Antibody variants against a mannose-specific PTS IIA component

The target is the mannose-specific IIA component of a Lactobacillus phosphotransferase system (PTS), the machinery that couples sugar uptake to phosphorylation. Its binding site is a surface of helices and adjoining loops, approached here by an antibody Fv.

Target sequence: MVEIVLASHGDYCLGLKQTAEMITGPAENLSALSFRPGEDPEQYQHDLQEMIESRMQKGEVLLLIDLKGGTPYNMAMLTKQKLDFKVIAGANVPMLLSLLTSSPANASEAVEIALNQENWGIELEEMPQVKHRRILK

Starting Fv: VH: QVQLQQSGTELMRPGASVKISCKAFGYIYKYATINWMKQRPGQGLDWIGYIYPYSGGTTNNRKFKGKATLTVDRSSSTAYMELSSLTSEDSAVYYCARADGLLFRLAYWGQGTLVTVSA VL: DIVLTQSPTYLAVSLGQRATISCRASESVKLYPIQLLHWYQQKPGQPPKLLIYRASFLESGIPARFSGSGSRTDFTLTINPVETDDVATYYCQQTFSYPFTFGSGTKLEIK

Modelled complex:
């Protein structure tokens, strides 16, 4: 089972984990590490590395981060120099749900799921048109 | 280890009410639901509704509006379903089942409670 | 309400052969990439037992000879090979929209 690690500025990754687990139920392969104001980036890198090492004992690791750039991203890329795991920036709820519900066999497969734009769930939502629905009957 | 234990067989007369229980054992999960199903002899399953044991919030099938009332006693980890104004149409086995999360995979089932309504 | 139509209603299969049970939904049960259709086995005097969830995922403790496939409105439960322990009634269920609904059931017998 692919192990999913979430990292972010502030508590976005904790909210992401909570929202996903509210929908799917408990996810044993899901962990999160926030970078909070005033934290030492070197300590954050150490904590992130320990978390990833621990999860790697269970399976391949995919790290999802909030956005490219900033401390979570930079510390992840430093950690990636030492450890073999995949990193995706710009994670959201639909992406995470797709990963949790599809059970990818390895990290490469998980990356394919995460990068499939159909799984990003970003759409303009409009009301169904009454005329259109009658025509489709 | 999650387990659900239901109360025993109920022999009832028309017009009465009955309250059946579903006691939960095992881990607690905030977003778990206890779902209730009806199955008449030799027939399929009807979903009655569910309750969140943590909050007491319910969602009910309109087919059972006015018939079934779902409640919970958090202190005893027990969910209840009350069937009112019983008729022979209410004679069935009733199941409780637990799902963790909002995709409603019903992984854990009680053993069932037979309710028989006869004149 | 989403109606789930199962076929066949009754299925007789020789030991060691393949059994195939169909479930057709009156509307799509796809929530994004997730197929909200589940399969249960029920033996007389017992509660239903979850076999397959989200169309194709095998529940823990269920033998690998059970499998599920399908999407949107058309779903299939496959038992291969059929064993004597599989004599039961099988139900599909959708959890996409309220009210949640079950199929009418398929009884599996051994020839």
């Amino acid at each position: 089972m692919v192990e999913i690690v979430l990292a972010s500025h502030g508590d976005y990754c904790l909210g992401l984990k909570q929202t996903a687990e509210m929908i799917t139920g408990p996810a044993e392969n899901l962990s999160a590490l926030s970078f909070r104001p005033g934290e030492d980036p070197e300590q954050y890198q150490h904590d992130l590395q320990e978390m990833i090492e621990s999860r790697m004992q269970k399976g391949e690791v995919l790290l999802l981060i909030d956005l490219k750039g900033g401390t979570p991203y930079n510390m992840a890329m430093l950690t990636k120099q030492k450890l073999d795991f995949k990193v995706i920036a710009g994670a959201n709820v639909p992406m995470l749900l797709s990963l949790l519900t599809s059970s990818p066999a390895n990290a490469s497969e998980a990356v394919e799921i995460a990068l499939n734009q159909e799984n990003w769930g970003i759409e303009l939502e409009e009301m169904p048109q009454v005329k259109h629905r009658r025509i489709l009957k | 280890q999650v387990q659900l234990q239901q109360s025993g067989t109920e022999l009832m007369r028309p017009g009465a009410s009955v309250k059946i229980s579903c006691k939960a054992f095992g881990y607690i999960y905030k977003y778990a639901t206890i779902n209730w199903m009806k199955q008449r002899p030799g027939q399929g399953l009807d979903w009655i509704g569910y309750i969140y044991p943590y909050s007491g919030g319910t969602t009910n099938n309109r087919k059972f509006k006015g018939k079934a009332t779902l409640t919970v006693d958090r202190s005893s980890s027990t969910a209840y379903m009350e069937l009112s104004s019983l008729t022979s149409e209410d004679s069935a086995v009733y199941y409780c089942a637990r799902a963790d999360g909002l995709l409603f995979r019903l992984a854990y089932w009680g053993q069932g409670t037979l309710v028989t309504v006869s004149a | 309400d989403i109606v789930l139509t199962q076929s066949p209603t009754y299925l007789a299969v020789s030991l060691g052969q393949r059994a195939t049970i169909s479930c057709r939904a009156s509307e799509s049960v796809k929530l994004y990439p997730i197929q909200l259709l589940h399969w249960y086995q029920q033996k007389p005097g017992q509660p239903p037992k979850l076999l397959i969830y989200r169309a194709s995922f095998l529940e823990s403790g269920i033998p690998a000879r059970f499998s599920g496939s399908g999407s949107r409105t058309d779903f299939t439960l496959t038992i291969n090979p059929v064993e004597t322990d599989d004599v039961a009634t099988y139900y599909c269920q959708q959890t996409f929209s309220y009210p949640f609904t079950f199929g009418s059931g398929t009884k599996l017998e051994i020839k």

Every structure and outcome here is a computer model's estimate, and none has been measured. Heavy and light chain residues carry the prefixes H: and L:, target residues have no prefix, and numbering runs sequentially along each chain. Each variant is compared with the parent sequence, the best design up to that point.

In the starting model, the heavy chain meets the stretch from Gln18 to Pro26. The light chain meets Thr101 to Ser103 and Glu118 to Gly121.

What does H:p.Tyr29Arg, in CDR-H1, do to binding?

Prediction: The modelled interaction gets weaker, and the parent sequence stays. H:Tyr29 hydrogen-bonds to the Glu21 backbone and lies against Gly25 and Pro26. With arginine, the complex cannot be placed reliably. A flat ring probably suits this glycine-proline surface better than a flexible, charged chain.

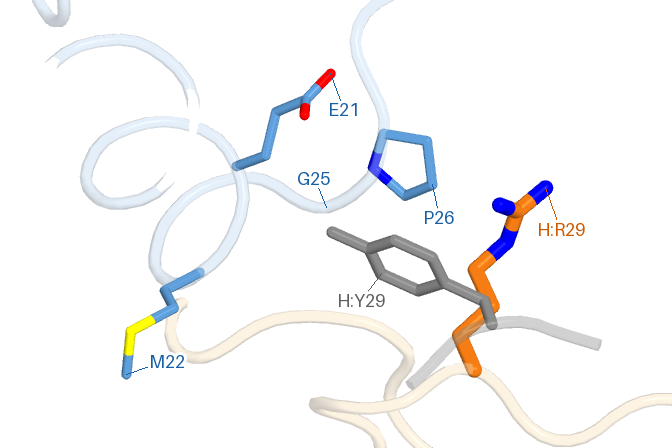
H:p.Tyr29Arg beside Glu21, Met22, Gly25 and Pro26, with the old side chain gray, the new one orange and target residues blue. The close-ups each come from a single predicted structure, whose polar contacts are dashed; the text follows the consensus of the predictions, so the two can differ.

How does H:p.Arg105Glu + L:p.Gln35Asn, in CDR-H3 and CDR-L1, compare?

Prediction: Computed binding goes down, so neither mutation is kept. Neither original residue touches the target consistently, yet the variant has no dependable binding mode. Contacts do not explain this, though the charge reversal or the shorter amide might disturb the loops.

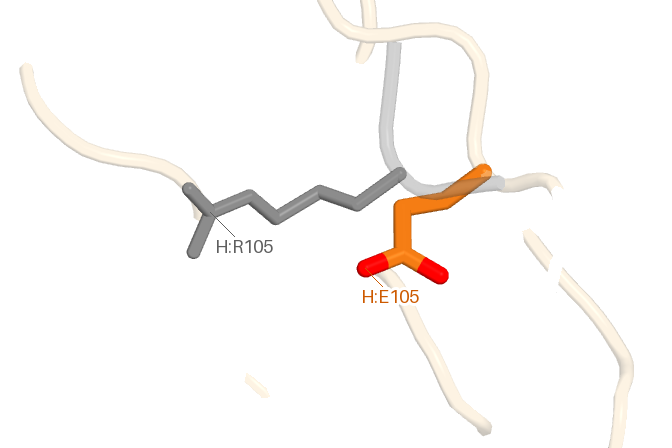
H:p.Arg105Glu, with no target residue near enough to draw.

What follows from L:p.Thr95Val, in CDR-L3?

Prediction: The modelled interaction gets stronger, and this variant becomes the parent sequence. Neither threonine nor valine makes a lasting target contact here. Replacing a hydroxyl with a methyl may improve packing within the antibody, but the contacts offer no explanation.

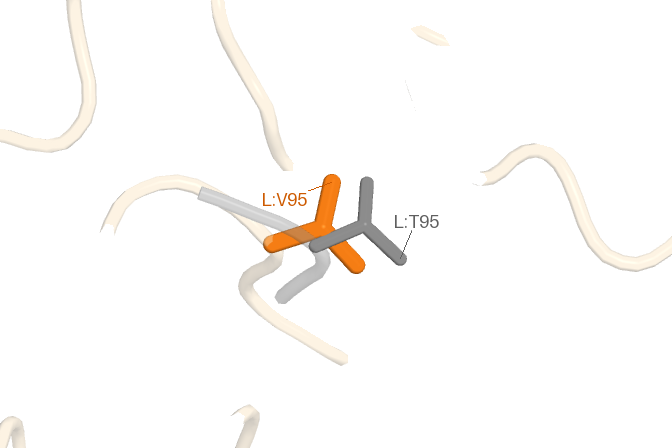
L:p.Thr95Val, with no target residue in drawing range.

What is the effect of L:p.Leu37Val + L:p.Ser97Asp, in CDR-L1 and CDR-L3?

Prediction: Computed binding goes up, and both mutations carry forward. L:37 stays clear of the target. L:Ser97 has no regular partner, whereas L:Asp97 grazes Arg133 and Arg134, and H:Leu102 firms up its contact with Ile23. An acid could suit the basic C-terminal tail, but the pair does not show which mutation matters.

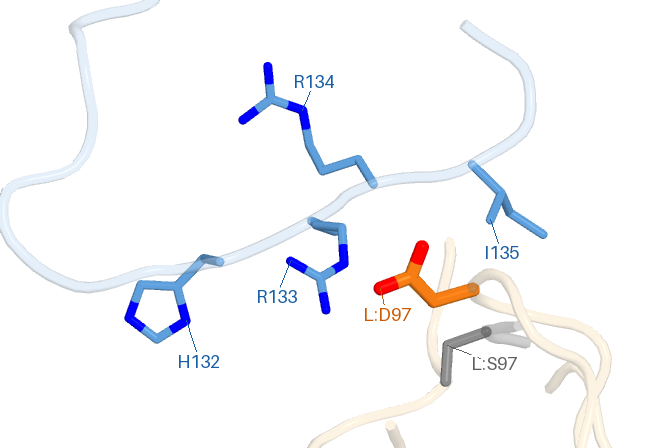
L:p.Ser97Asp near His132, Arg133, Arg134 and Ile135.

How does the complex respond to L:p.Pro33Ser, in CDR-L1?

Prediction: The modelled interaction strengthens, and serine joins the parent sequence. L:Pro33 rests against Ser98 and Asn119, while L:Ser33 hydrogen-bonds to Asn119. Nearby, L:Lys30 gains a salt bridge to Glu118. Serine offers a hydroxyl and a backbone NH that proline lacks, which plausibly helps the loop fit this polar patch.

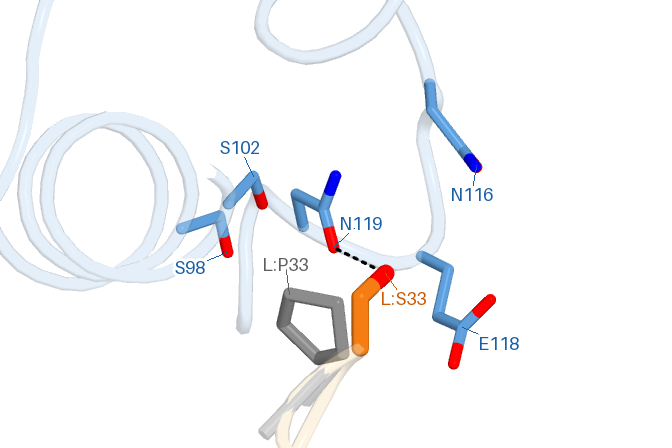
L:p.Pro33Ser with Ser98, Ser102, Asn116, Glu118 and Asn119.

What happens with H:p.Tyr29Asn + L:p.Ile34Tyr, in CDR-H1 and CDR-L1?

Prediction: Computed binding drops sharply, and the pair is set aside. In the parent sequence, H:Tyr29 holds Glu21, Gly25 and Pro26, and L:Ile34 sits against Thr101. The variant yields no trustworthy arrangement. Asparagine may be too small to replace the ring, and tyrosine may crowd Thr101, but their effects cannot be separated.

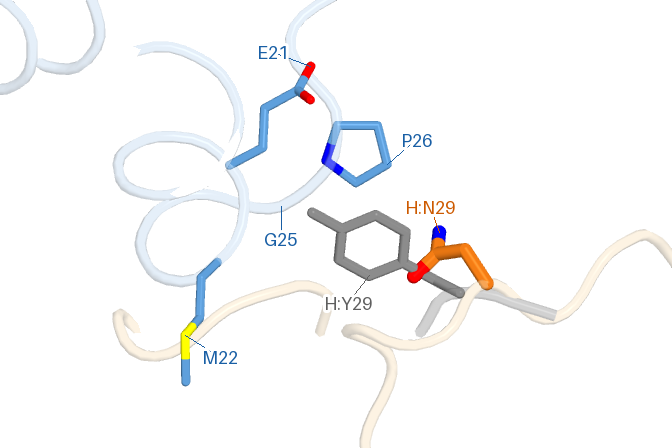
H:p.Tyr29Asn beside Glu21, Met22, Gly25 and Pro26.

How does H:p.Tyr29Asp + H:p.Leu103Ile, in CDR-H1 and CDR-H3, fare?

Prediction: The modelled interaction gets much weaker, leaving the parent sequence in place. Besides removing the tyrosine, this alters H:Leu103, which bonds backbone to backbone with Ile23 and nestles against Ile23 and Thr24. The model no longer settles on a complex. Aspartate puts negative charge near Glu21, and isoleucine branches close to the bonded backbone, so either could contribute.

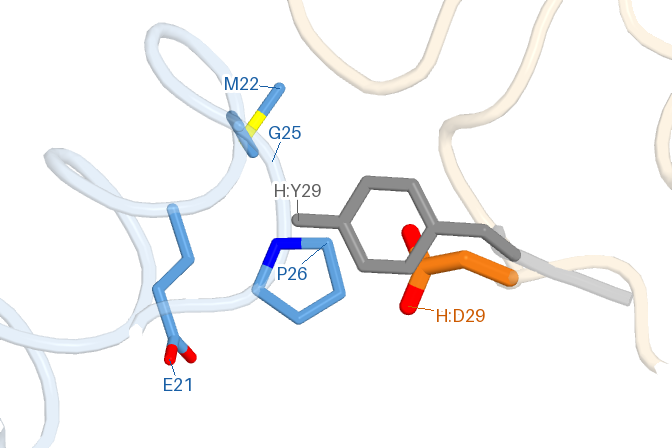
H:p.Tyr29Asp with Glu21, Met22, Gly25 and Pro26.

What comes of H:p.Tyr52Arg + H:p.Gly101Met, in CDR-H2 and CDR-H3?

Prediction: Computed binding falls steeply, and both mutations are dropped. H:Tyr52 has no consistent target contact, while H:Gly101 skims Met22 through Gly25. The variant's placement is uncertain. There may be no room for methionine so close to the target, although the arginine could also be responsible.

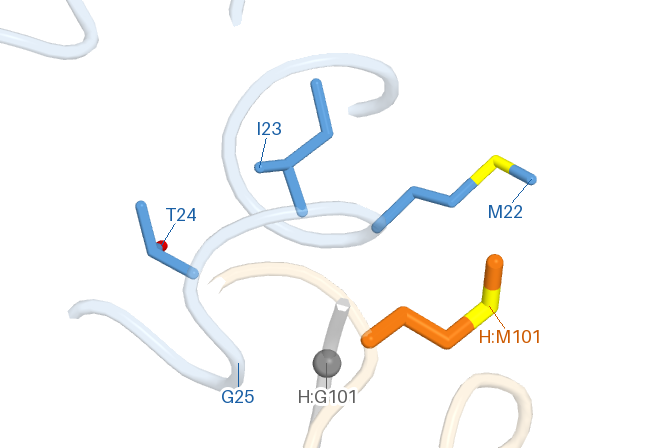
H:p.Gly101Met overlaid on the parent's pose, beside Met22, Ile23, Thr24 and Gly25.

What does H:p.Leu102Ile + L:p.Ser33Gly, in CDR-H3 and CDR-L1, change?

Prediction: The modelled interaction weakens greatly, so the parent sequence stands. H:Ile102 keeps leucine's backbone hydrogen bond and packing with Ile23. L:Gly33 loses serine's hydrogen bond to Asn119 and only brushes that residue. The lost bond and a floppier loop are a plausible cause, but a cost from isoleucine is not excluded.

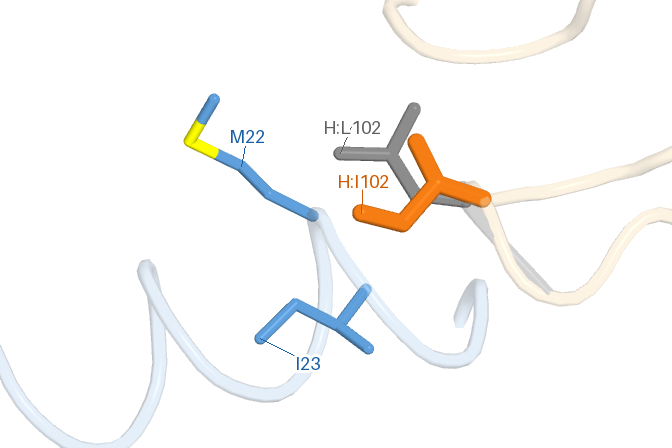
H:p.Leu102Ile against Met22 and Ile23.

Where does H:p.Tyr31Val + H:p.Leu102Tyr, in CDR-H1 and CDR-H3, leave binding?

Prediction: Computed binding goes down, and the variant is not kept. H:Val31 still packs against Met22 but lacks tyrosine's hydrogen bond to Gln18. H:Tyr102 keeps the backbone bond to Ile23 and adds one to Met22, while its packing moves from Ile23 to Met22. L:Ile34 also reaches Leu97. These gains apparently do not offset the losses at Gln18 and Ile23.

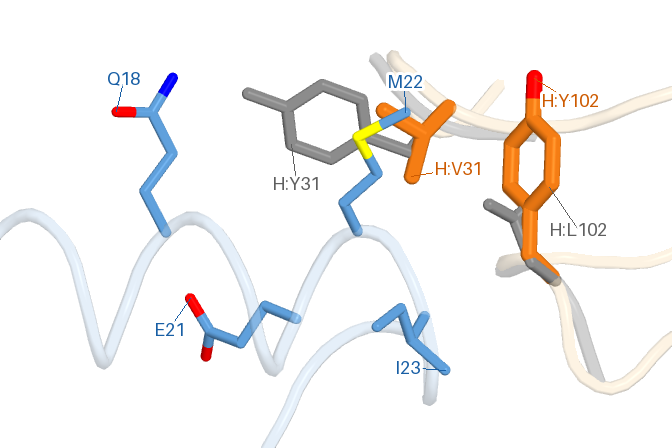
H:p.Tyr31Val + H:p.Leu102Tyr with Gln18, Glu21, Met22 and Ile23.

What about L:p.Asp97Ser, which restores the starting residue in CDR-L3?

Prediction: Computed binding is about the same, and the parent sequence keeps aspartate. By now L:Asp97 has no stable target contact. Serine lightly touches Arg133 and Ile135, and H:Thr59 gains a hydrogen bond to Lys137. The negative charge at L:97 therefore seems dispensable in this background.

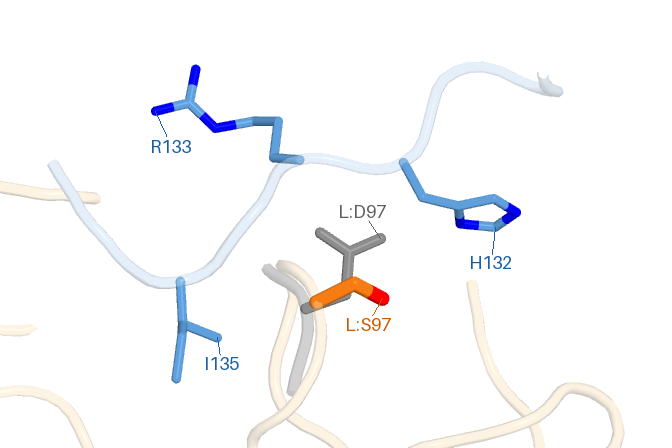
L:p.Asp97Ser near His132, Arg133 and Ile135.

What results from H:p.Tyr52Trp + H:p.Tyr54Glu, both in CDR-H2?

Prediction: The modelled interaction gets stronger, making this the new parent sequence. Neither tyrosine contacts the target consistently. H:Trp52 just reaches Met22, H:Glu54 has no regular partner, and H:Tyr31 gains packing against Glu21. The benefit may be indirect, through the seating of CDR-H1, and cannot be assigned to either mutation.

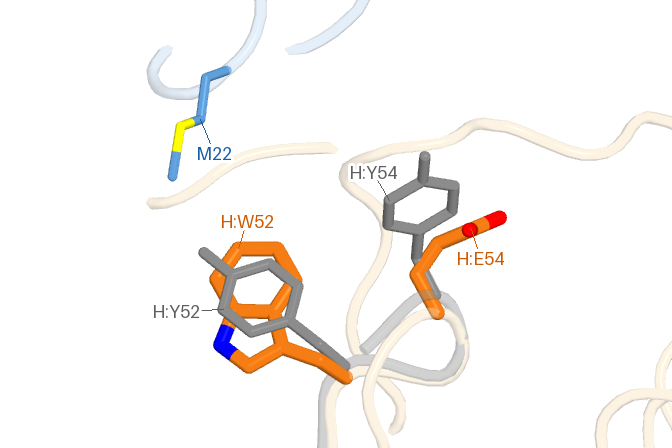
H:p.Tyr52Trp + H:p.Tyr54Glu near Met22.

What is the outcome of L:p.Ile34Leu, in CDR-L1?

Prediction: Computed binding decreases, so isoleucine stays. Both residues lie against Thr101, but with leucine L:Ser33 loses its hydrogen bond to Asn119 and L:Tyr32 loses its packing with Pro94. H:Tyr31 also shifts its packing from Glu21 to Gln18. Isoleucine's shape probably helps position its neighbours in the loop.

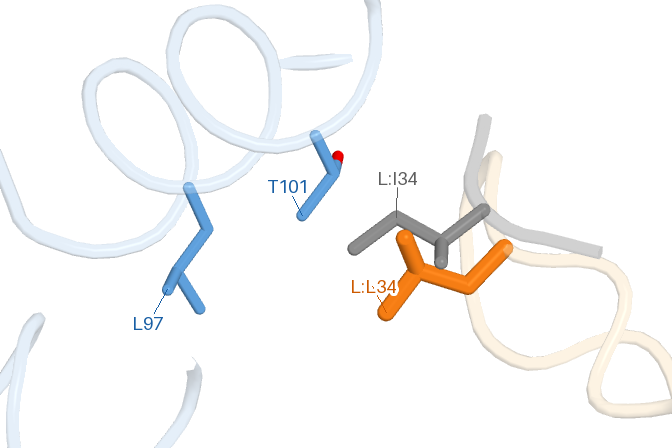
L:p.Ile34Leu beside Leu97 and Thr101.

How does L:p.Lys30Tyr, in CDR-L1, affect the interface?

Prediction: The modelled interaction gets weaker, and lysine is retained. L:Lys30 forms a salt bridge with Glu118, whereas tyrosine finds no lasting partner. H:Tyr31 again trades packing with Glu21 for Gln18. A long, positive side chain appears the better match for this acidic spot.

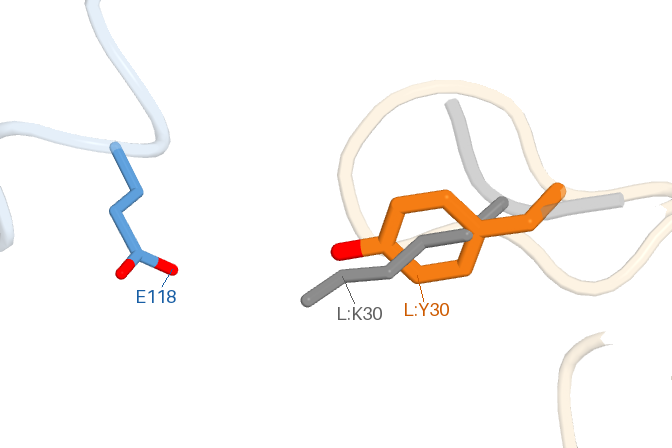
L:p.Lys30Tyr near Glu118.

What does H:p.Leu102Gly + L:p.Tyr32Lys, in CDR-H3 and CDR-L1, produce?

Prediction: Computed binding goes down by a wide margin, and neither mutation survives. In the parent sequence, H:Leu102 covers Met22 and Ile23 and bonds to the Ile23 backbone, while L:Tyr32 lies against Pro94 and Gly121. The variant cannot be positioned with confidence. Removing nonpolar surface from both chains likely costs too much packing, though each mutation's share is unknown.

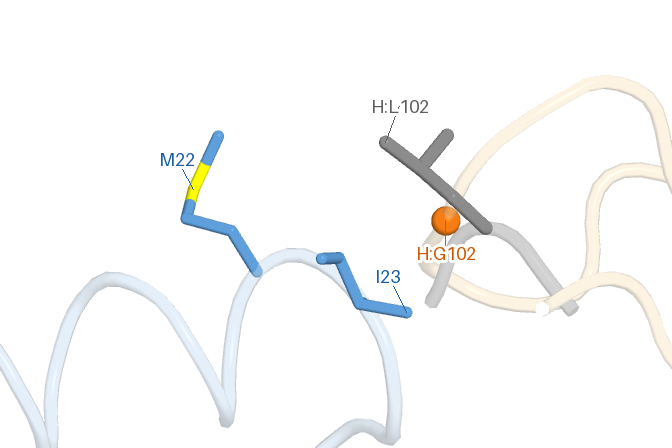
H:p.Leu102Gly beside Met22 and Ile23.

How does H:p.Tyr31Arg + H:p.Leu102Met, in CDR-H1 and CDR-H3, perform?

Prediction: The modelled interaction weakens, and the parent sequence is unchanged. H:Tyr31 hydrogen-bonds to Gln18 and packs against Glu21 and Met22, but arginine merely grazes Gln18. H:Met102 preserves the backbone bond and packing with Ile23 while losing Met22. Both positions give up contact with Met22, which may account for part of the decline.

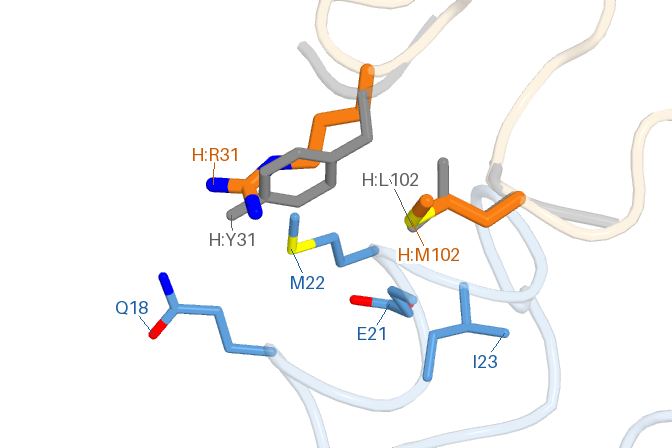
H:p.Tyr31Arg + H:p.Leu102Met with Gln18, Glu21, Met22 and Ile23.

What is the effect of H:p.Trp52Glu + H:p.Pro53Phe, both in CDR-H2?

Prediction: Computed binding goes up, and both mutations are adopted. H:Trp52 only skims Met22, whereas H:Glu52 forms a salt bridge with Lys137. Neither residue at H:53 contacts the target steadily. H:Leu102, L:Val95 and L:Phe96 also gain hydrogen bonds to Arg134 through backbone atoms. The acid plausibly helps secure the basic tail, although phenylalanine may contribute by reshaping the loop.

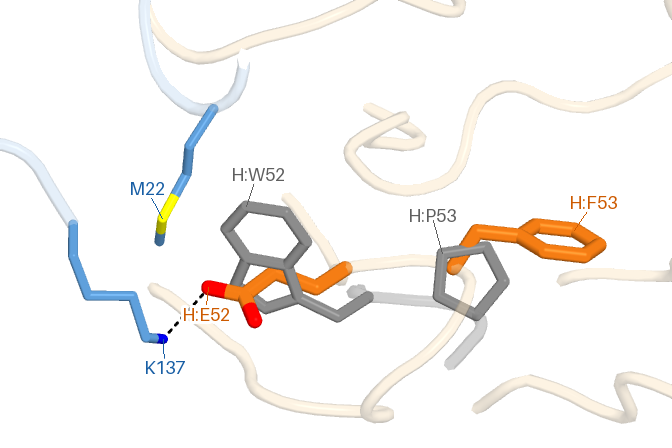
H:p.Trp52Glu + H:p.Pro53Phe with Met22 and Lys137.

This variant is the best overall, with a confidently modelled interface and far stronger predicted binding than the start. It carries H:p.Tyr52Glu + H:p.Pro53Phe + H:p.Tyr54Glu + L:p.Pro33Ser + L:p.Leu37Val + L:p.Thr95Val + L:p.Ser97Asp.

Final Fv: VH: QVQLQQSGTELMRPGASVKISCKAFGYIYKYATINWMKQRPGQGLDWIGYIEFESGGTTNNRKFKGKATLTVDRSSSTAYMELSSLTSEDSAVYYCARADGLLFRLAYWGQGTLVTVSA VL: DIVLTQSPTYLAVSLGQRATISCRASESVKLYSIQLVHWYQQKPGQPPKLLIYRASFLESGIPARFSGSGSRTDFTLTINPVETDDVATYYCQQVFDYPFTFGSGTKLEIK

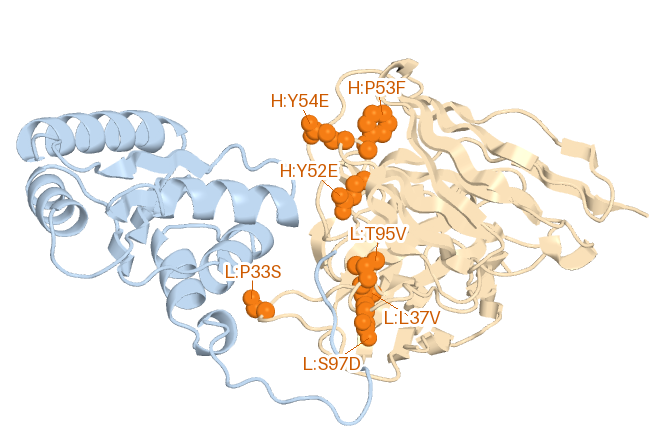
The final complex, with the target pale blue, the binder pale orange and side chains that differ from the start as orange spheres.

Along Gln18 to Pro26, the predictions favor rings and nonpolar side chains: tyrosine at H:29 over Gly25 and Pro26, tyrosine at H:31 for Gln18, Glu21 and Met22, and leucines at H:102 and H:103, whose backbones bond to Ile23. Glycine at H:101 appears to leave room for this close approach. Apart from H:29, these positions change only in paired mutations, so their individual preferences are less certain.

On the light chain, they favor lysine at L:30 for Glu118, tyrosine at L:32 against Pro94 and Gly121, serine at L:33 for Asn119, and isoleucine at L:34 against Leu97 and Thr101. L:Arg54 and L:Phe57 cover Thr101 to Ser103, though no variant tests them. At the basic tail, they favor an acid at H:52 facing Lys137, alongside backbone-mediated bonds from H:Thr58 to Lys137 and from the CDR3 loops to Arg134. Valine is preferred to threonine at L:95, while L:97 accepts aspartate or serine.

The predictions argue against stripping the rings from the interface tyrosines, adding bulk at H:101, or giving up the bonds to Glu118 and Asn119. Even a conservative swap calls for care, since leucine at L:34 keeps its own contact while its neighbours lose theirs.